Reshaping a nanobody against a Methanosarcinales DUF2769 protein

A glutamate on a helix is the only acidic residue in this site on the target, a DUF2769 domain-containing protein from Methanosarcinales. Around it lie hydrophobic side chains and stretches of loop. All structures and binding outcomes here were computed, and none was measured.

Target: MILKTVIKIDEEILKKVNCKKNLSCLSGTDICKVELCIDGKIHFIKCINLEPCHHRISFGYSFICKCPVRKELFNKYKI

Starting nanobody: DVQLQASGGGSVQAGGSLRLSCVASQNIDYFYLMGWYRQVPGSQRERVALIIQSYKGYAGSVEGRFTISRDNAKNSIYLQMNNLKPEDSAVYYCRANYFGGYWGQGTQVTVSS

Predicted starting complex, target first:
């Protein structure tokens, strides 16, 4: 039996997140995964769909995610 | 892992209501990410609603009409669908967890004019 990590997101982060895509990047068909993270602060992402997202910032040939929920999930759980 | 079973679909007239249920094979709790999705044949699955802890999110096409909820005592999530429209006709699926996962059997919702 594999132990499953309980994923707990800070409720204050959930209350403050202003996501017009309603966190669709976390599951289903619109997943955005963190490919590289620098110092727990800069999260480079690769997304299946590039629908507009105000938390996604172009950086050279890559994208950075500023979403506090996306960042917390990666920093704490690597997901 | 968690096996999910969606039910409660059926046929209704436009403007009607339905309540879908999704029962899990093991305890789901406040911390599970849960969602409702729907698919019309020949199209990609569309996210309808998502619940993660205190957060609830909806597709724009259903906001104000559909409500997701969770009942941990019954290991269930629900989708209350009000003011149904013909374009809401689809097979509805529930899903747990963040990435990937098993889609399972859906439940057909048919809304007639």
């Amino acid at each position: 039996m594999i132990l499953k990590t309980v994923i707990k997101i800070d409720e204050e982060i959930l209350k403050k997140v202003n996501c017009k895509k309603n966190l669709s990047c976390l599951s289903g068909t619109d997943i955005c995964k963190v490919e590289l993270c620098i110092d727990g602060k800069i999260h480079f992402i690769k997304c299946i769909n590039l629908e507009p997202c105000h938390h996604r910032i172009s950086f050279g040939y890559s994208f950075i995610c500023k979403c506090p929920v996306r960042k917390e999930l990666f920093n704490k759980y690597k997901i | 892992d968690v096996q999910l079973q969606a039910s409660g679909g059926g046929s209704v007239q436009a403007g009607g209501s339905l309540r879908l249920s999704c029962v899990a094979s093991q305890n789901i709790d406040y911390f599970y990410l849960m969602g409702w999705y729907r698919q019309v044949p020949g199209s990609q699955r569309e996210r309808v609603a998502l619940i993660i802890q205190s957060y609830k999110g909806y597709a724009g096409s259903v906001e104000g009409r559909f409500t997701i909820s969770r009942d941990n005592a019954k290991n269930s999530i629900y989708l209350q669908m009000n003011n149904l429209k013909p374009e809401d006709s689809a097979v509805y699926y529930c899903r747990a967890n963040y990435f990937g996962g098993y889609w399972g059997q859906g439940t057909q919702v048919t809304v007639s004019s």

Numbering runs sequentially along each chain, not by an antibody scheme. Each step made substitutions in the incumbent, the best binder so far.

Step 1 made p.Phe31Ile/p.Gln53Met. Phe31 in CDR1 lay against target Val6 and Lys8, while Gln53 in CDR2 touched target Ile9 and Leu14 and hydrogen-bonded to Glu11 and the Ile9 backbone. Carrying both, the binder had a far weaker predicted interaction than the incumbent. No reliable pose emerged. Methionine lacks glutamine's hydrogen-bonding amide, though either substitution could have been responsible.

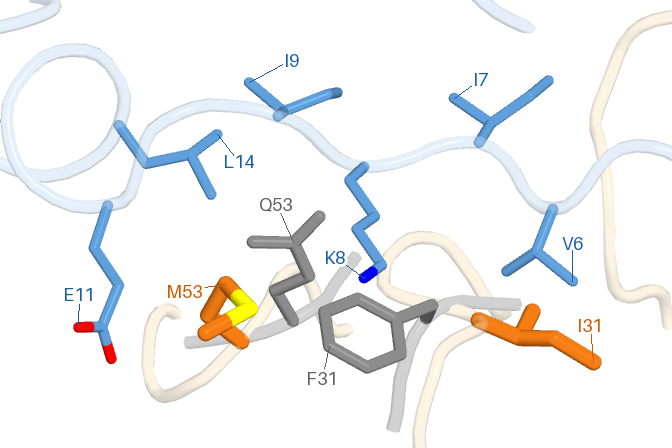
The p.Phe31Ile/p.Gln53Met sites near target Val6, Lys8, Ile9 and Glu11, with old side chains gray, new ones orange and target residues blue. The close-ups each come from a single predicted structure, whose polar contacts are dashed; a bond that most other predictions lack is treated as absent in the text.

Step 2 combined p.Leu50Gly/p.Gln53Met in CDR2, where Leu50 rested on target Leu23 and Gln53 bonded as before. The binder bearing them greatly underperformed the incumbent in the prediction. It could not be placed with confidence. The shared methionine cast suspicion on losing Gln53, but glycine also removed a hydrophobic contact.

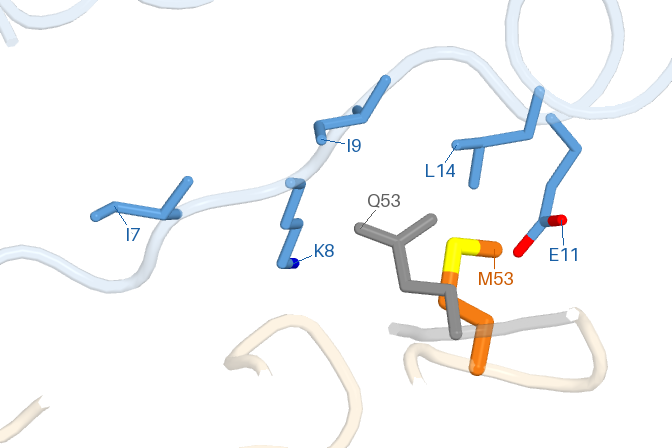
The p.Gln53Met site, laid onto the earlier pose, near target Ile9, Glu11 and Leu14.

Step 3 altered the binder by p.Tyr58Lys/p.Tyr98Phe. The backbone of Tyr58 in CDR2 bonded to target Asn22, and Tyr98 in CDR3 contacted target Ile7, Leu26, Leu73 and Ile79. The modelled grip was about the same, and the incumbent stayed. Lys58 kept the bond, which needed no particular side chain, while Phe98 met target Ser27, Ile31 and Ile79.

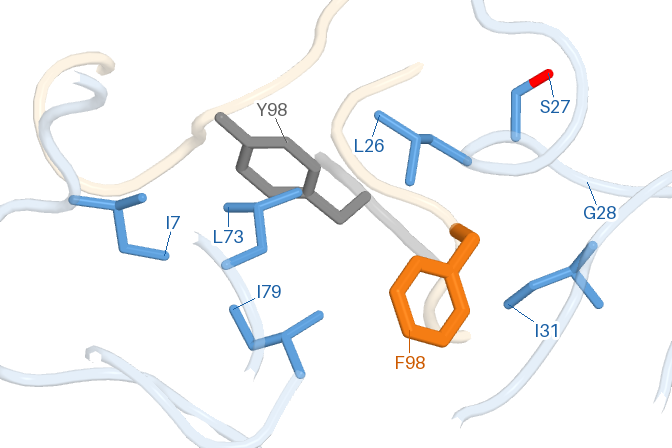
The p.Tyr98Phe site among target Ile7, Leu26, Ser27, Ile31 and Ile79.

Step 4 applied p.Asn97Phe to a CDR3 residue that grazed target Ser27. Predicted binding went down. The pose was uncertain, perhaps because a bulky ring suited this small, polar neighbour poorly.

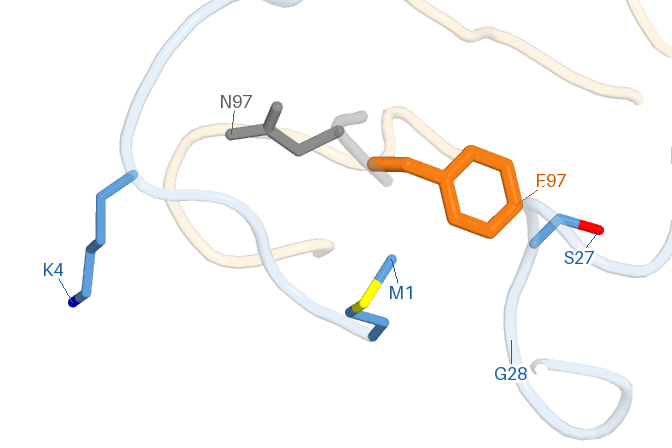
The p.Asn97Phe site beside target Ser27 and Gly28.

Step 5 made p.Tyr55Pro in CDR2, where the tyrosine covered target Val17, Asn22 and Leu23 and hydrogen-bonded to Asn22. Once it was made, the modelled grip was far looser than the incumbent's. No dependable pose remained. Proline may have strained the loop as well as removing the ring's contacts.

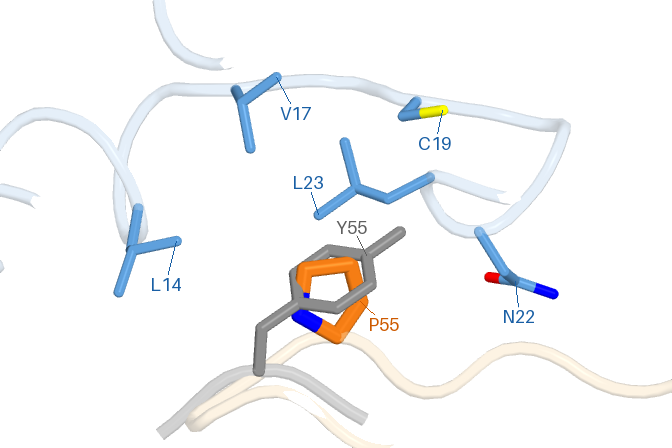
The p.Tyr55Pro site near target Val17, Asn22 and Leu23.

Step 6 introduced p.Leu33Glu in CDR1, where leucine only brushed target Leu26 and Ser27. Under this substitution predicted binding was better, and the variant became the incumbent. Glu33 settled against target Ser27, plausibly a better partner for a polar side chain. The pose also shifted: binder Val2, Gln26 and Tyr30 reached target Leu3, while Tyr30 left Glu11.

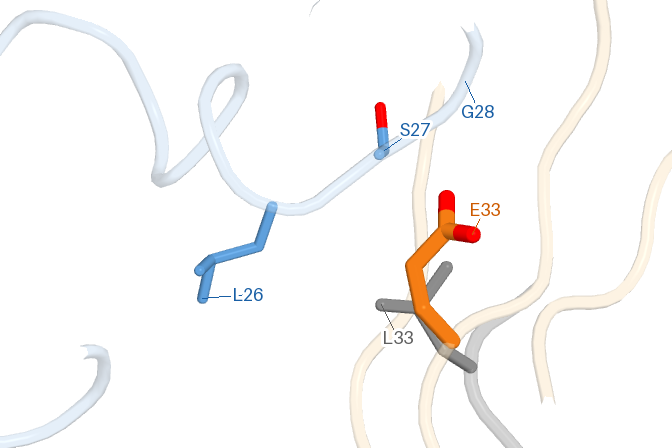
The p.Leu33Glu site beside target Leu26, Ser27 and Gly28.

Step 7 made p.Phe99Tyr/p.Gly100Asn in CDR3. Phe99 now lay against target Ile7, Tyr77 and Ile79, and Gly100 had no steady partner. Carrying the pair, the binder formed a stronger predicted interaction and replaced the incumbent. Tyr99 kept those contacts and added a hydrogen bond to the target's Tyr77 backbone, while Asn100 skimmed target Met1. The new hydroxyl was a plausible cause, but neither substitution was tested alone.

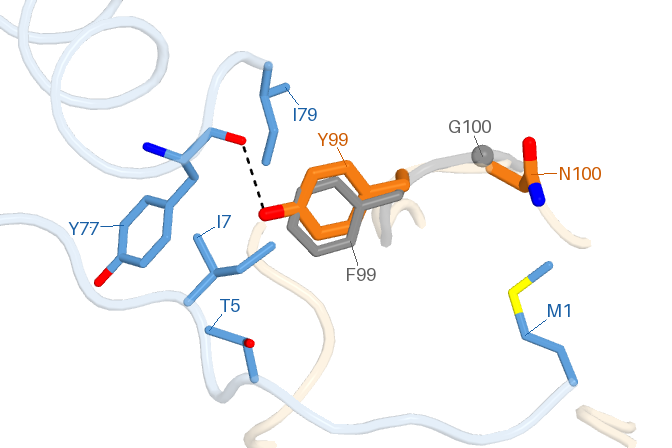
The p.Phe99Tyr/p.Gly100Asn sites near target Met1, Ile7, Tyr77 and Ile79.

Step 8 tried p.Tyr30Trp/p.Tyr55Leu. Tyr30 in CDR1 ran along target Leu3 through Val6, and Tyr55 still covered target Val17, Asn22 and Leu23. The binder bearing both fell far below the incumbent in predicted binding. With no trustworthy pose, crowding by tryptophan could not be separated from loss of the Tyr55 ring.

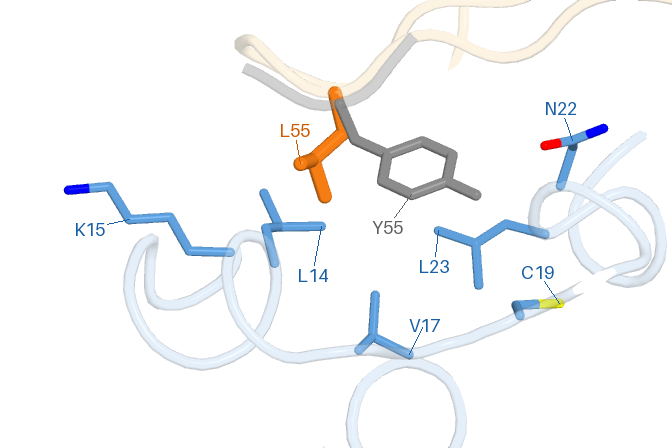
The p.Tyr55Leu site, laid onto the earlier pose, near target Val17, Asn22 and Leu23.

Step 9 altered the same Tyr55, over target Val17, Asn22 and Leu23, by p.Tyr55Thr alone. The predicted grip loosened greatly. No convincing pose was found, suggesting that this incumbent relied on the ring's reach.

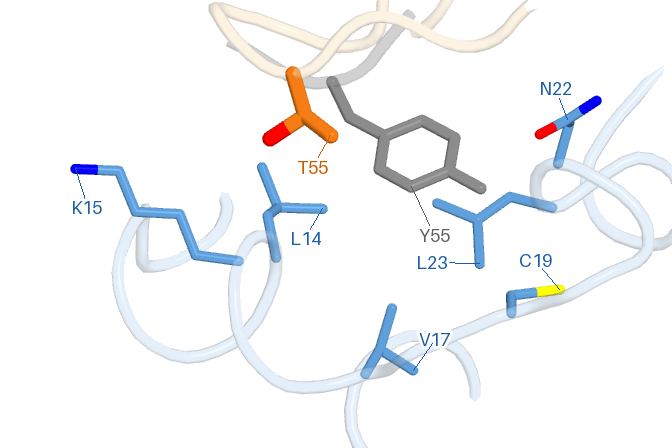
The p.Tyr55Thr site near target Val17, Asn22 and Leu23.

Step 10 applied p.Tyr32Ser/p.Tyr58Lys. Tyr32 in CDR1 nestled among target Ile7, Leu73 and Ile79 and bonded to the Leu26 backbone, while Tyr58 kept its backbone bond to target Asn22. Predicted binding dropped sharply. The pose was unresolved. Since Lys58 had been tolerated in step 3, serine's inability to fill the hydrophobic patch was the likelier cause.

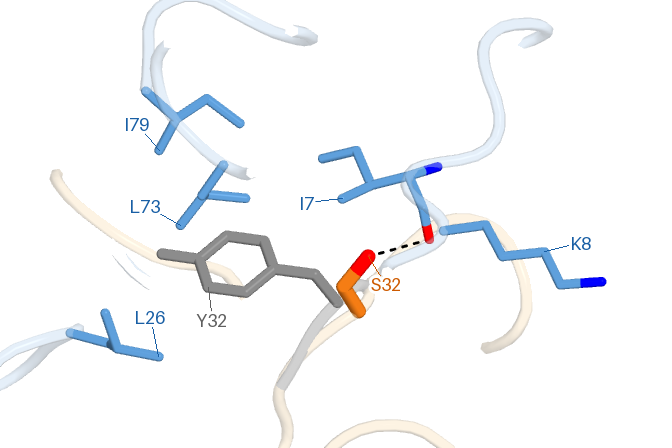
The p.Tyr32Ser site among target Ile7, Leu26, Leu73 and Ile79.

Step 11 made p.Tyr55Asn, again replacing the ring over target Val17, Asn22 and Leu23. With it in place, the binder was predicted to hold far more loosely than the incumbent. It had no credible pose, and a short amide apparently could not replace the ring in this background.

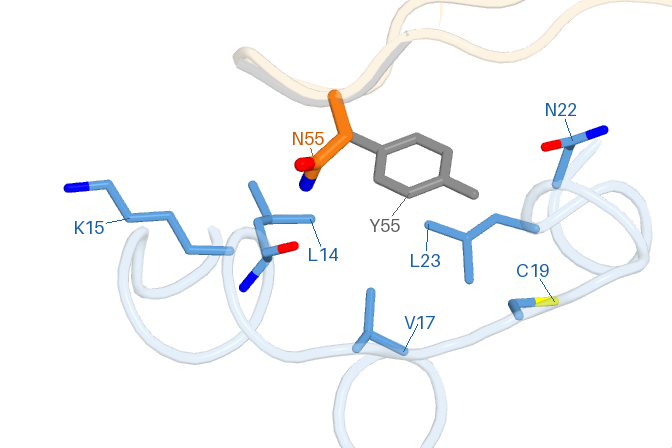
The p.Tyr55Asn site, laid onto the earlier pose, near target Val17, Asn22 and Leu23.

Step 12 introduced p.Gly57Arg/p.Tyr98Phe. Gly57 in CDR2 grazed target Asn22. Tyr98 by now lay along target Leu3, Thr5 and Ile7, bonding to the Lys4 and Thr5 backbones. Under this pair, predicted binding was far worse. No firm pose emerged. Arginine may have crowded the interface, or phenylalanine may have left the ring there without a bonding hydroxyl.

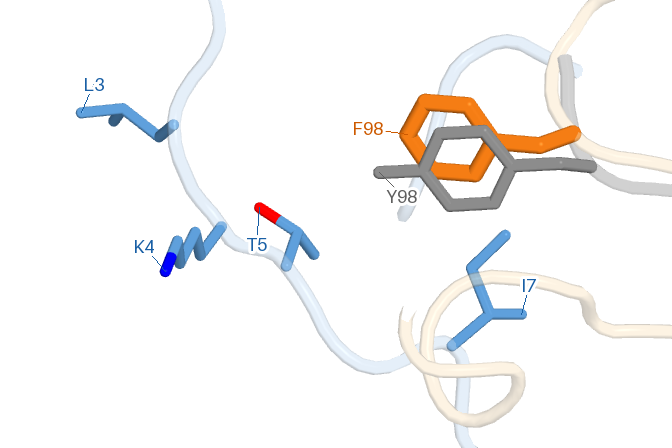
The p.Tyr98Phe site beside target Leu3, Lys4, Thr5 and Ile7.

Step 13 made p.Tyr55Thr/p.Tyr98Asn, replacing the rings over target Val17, Asn22 and Leu23 and along target Leu3, Thr5 and Ile7. Carrying both, the binder had a stronger predicted interaction and became the incumbent. Thr55 touched target Asn22 and Leu23, and Asn98 only brushed Ile7 and Ile79. Binder Asp29 gave up a salt bridge to target Lys8 but gained contact with Val6 and a backbone-to-backbone bond with Ile7. Thr55 alone had fared badly on the same incumbent, so its effect depended on position 98. Perhaps shrinking both let the binder reseat, though Asn98 was never tested alone.

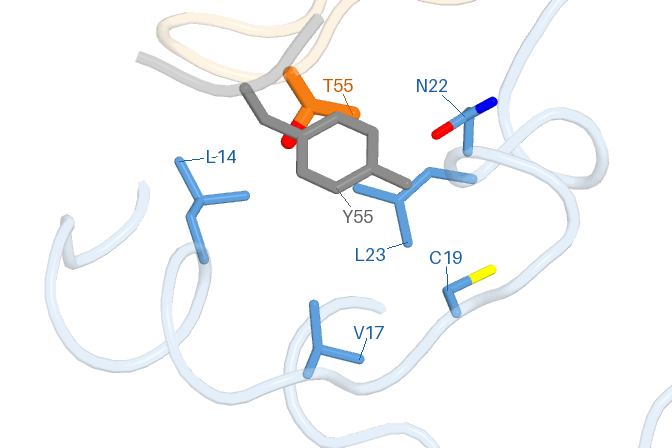
The p.Tyr55Thr site near target Val17, Asn22 and Leu23.

Step 14 tried p.Asp29Gln/p.Ser54His. Asp29 in CDR1 held its new contacts with target Val6 and Ile7, and Ser54 in CDR2 bonded to target Glu11. The binder bearing them was predicted to underperform the incumbent by a wide margin. Both hydrogen bonds survived, but the Val6 contact vanished, as did contacts from binder Tyr37, Arg95 and Asn97 to target Gly28 and Thr29. The larger side chains may have tilted the binder.

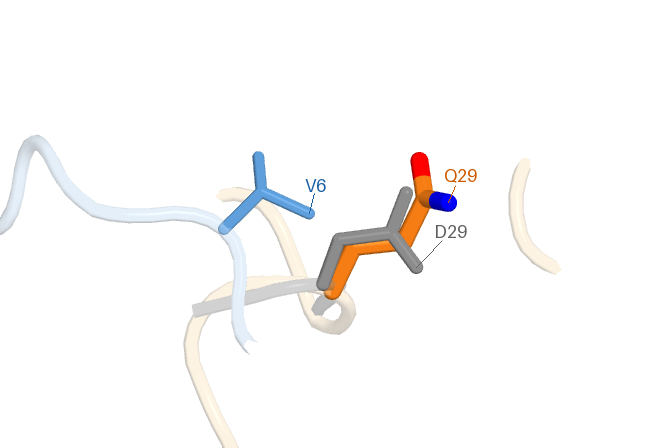
The p.Asp29Gln site beside target Val6.

Step 15 altered the binder by p.Tyr32Met. Tyr32 touched target Ile7, Leu26, Leu73 and Ile79 and bonded to the Leu26 backbone. The computed grip loosened greatly. Methionine reached the same residues but lost the bond, suggesting that hydrophobic contact without the rigid ring and its hydroxyl was insufficient.

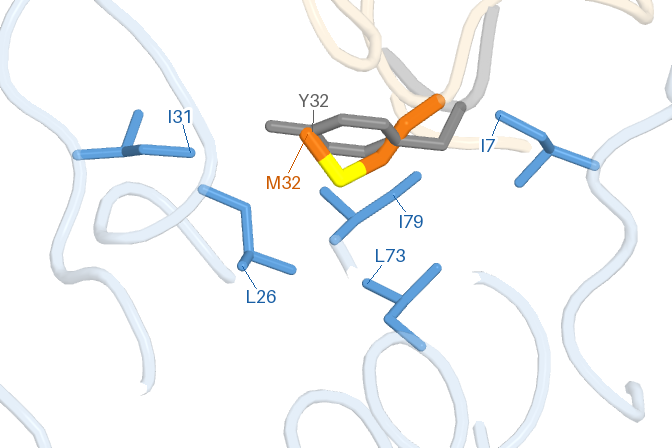
The p.Tyr32Met site among target Ile7, Leu26, Leu73 and Ile79.

Step 16 applied p.Glu33Asn, where glutamate touched and hydrogen-bonded to target Ser27. Predicted binding fell steeply. Asn33 bonded to the target's Leu26 backbone instead, while binder Arg47 lost its packing against Ser27 and Thr55 left Asn22 and Leu23. Polarity alone seemed inadequate without glutamate's length or charge.

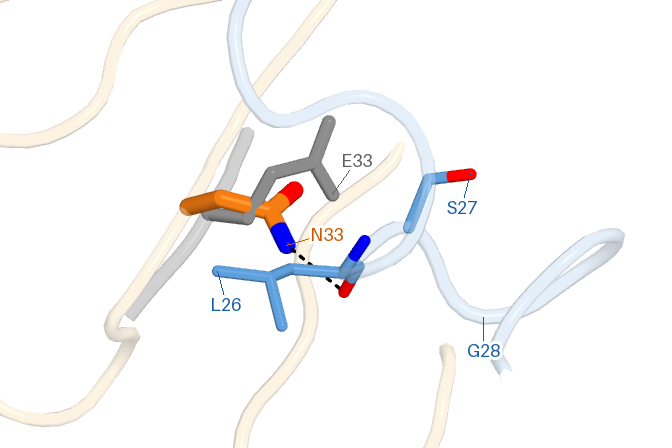
The p.Glu33Asn site beside target Leu26 and Ser27.

Step 17 made p.Asn98Lys, where asparagine lightly touched target Ile7 and Ile79. Once it was made, the predicted hold was far looser than the incumbent's. No reliable pose was obtained, possibly because a long, charged side chain fitted badly beside those isoleucines.

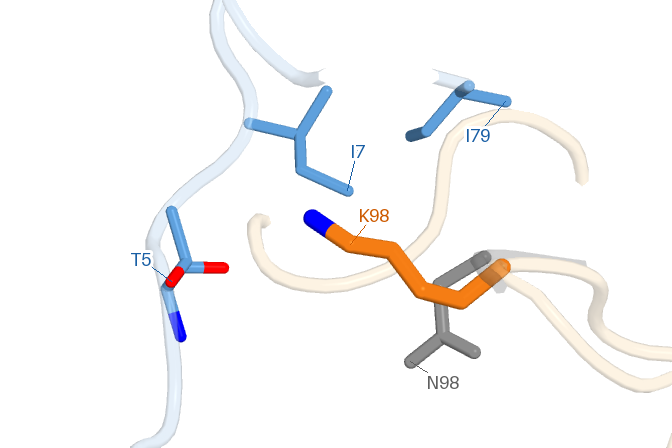
The p.Asn98Lys site, laid onto the earlier pose, near target Thr5, Ile7 and Ile79.

The best design came from step 13 and carried p.Leu33Glu/p.Tyr55Thr/p.Tyr98Asn/p.Phe99Tyr/p.Gly100Asn. Its predicted binding far exceeded the start's, with moderate confidence in the modelled interface.

Final nanobody: DVQLQASGGGSVQAGGSLRLSCVASQNIDYFYEMGWYRQVPGSQRERVALIIQSTKGYAGSVEGRFTISRDNAKNSIYLQMNNLKPEDSAVYYCRANNYNGYWGQGTQVTVSS

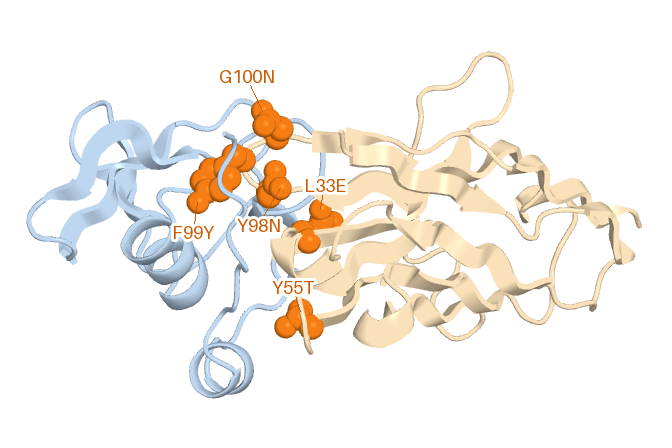
The final complex, with the target pale blue, the binder pale orange and side chains differing from the start as orange spheres.

Against this target, the predictions favored rings that both pack and bond to exposed backbone: binder Tyr32 in the patch formed by target Ile7, Leu26, Leu73 and Ile79, and binder Tyr99, introduced with Asn100, at target Tyr77. They favored binder Glu33 over leucine or asparagine opposite target Ser27. The best model also kept binder Gln53 and Ser54 as hydrogen-bond donors to target Glu11, and binder Asp29 and Tyr30 along target Lys4 through Ile7, although these positions were changed only in paired substitutions.

The predictions disfavored methionine at binder position 32, phenylalanine at 97 and lysine at 98. Replacing binder Tyr55 was favored only as threonine paired with Asn98, so those positions are best judged together.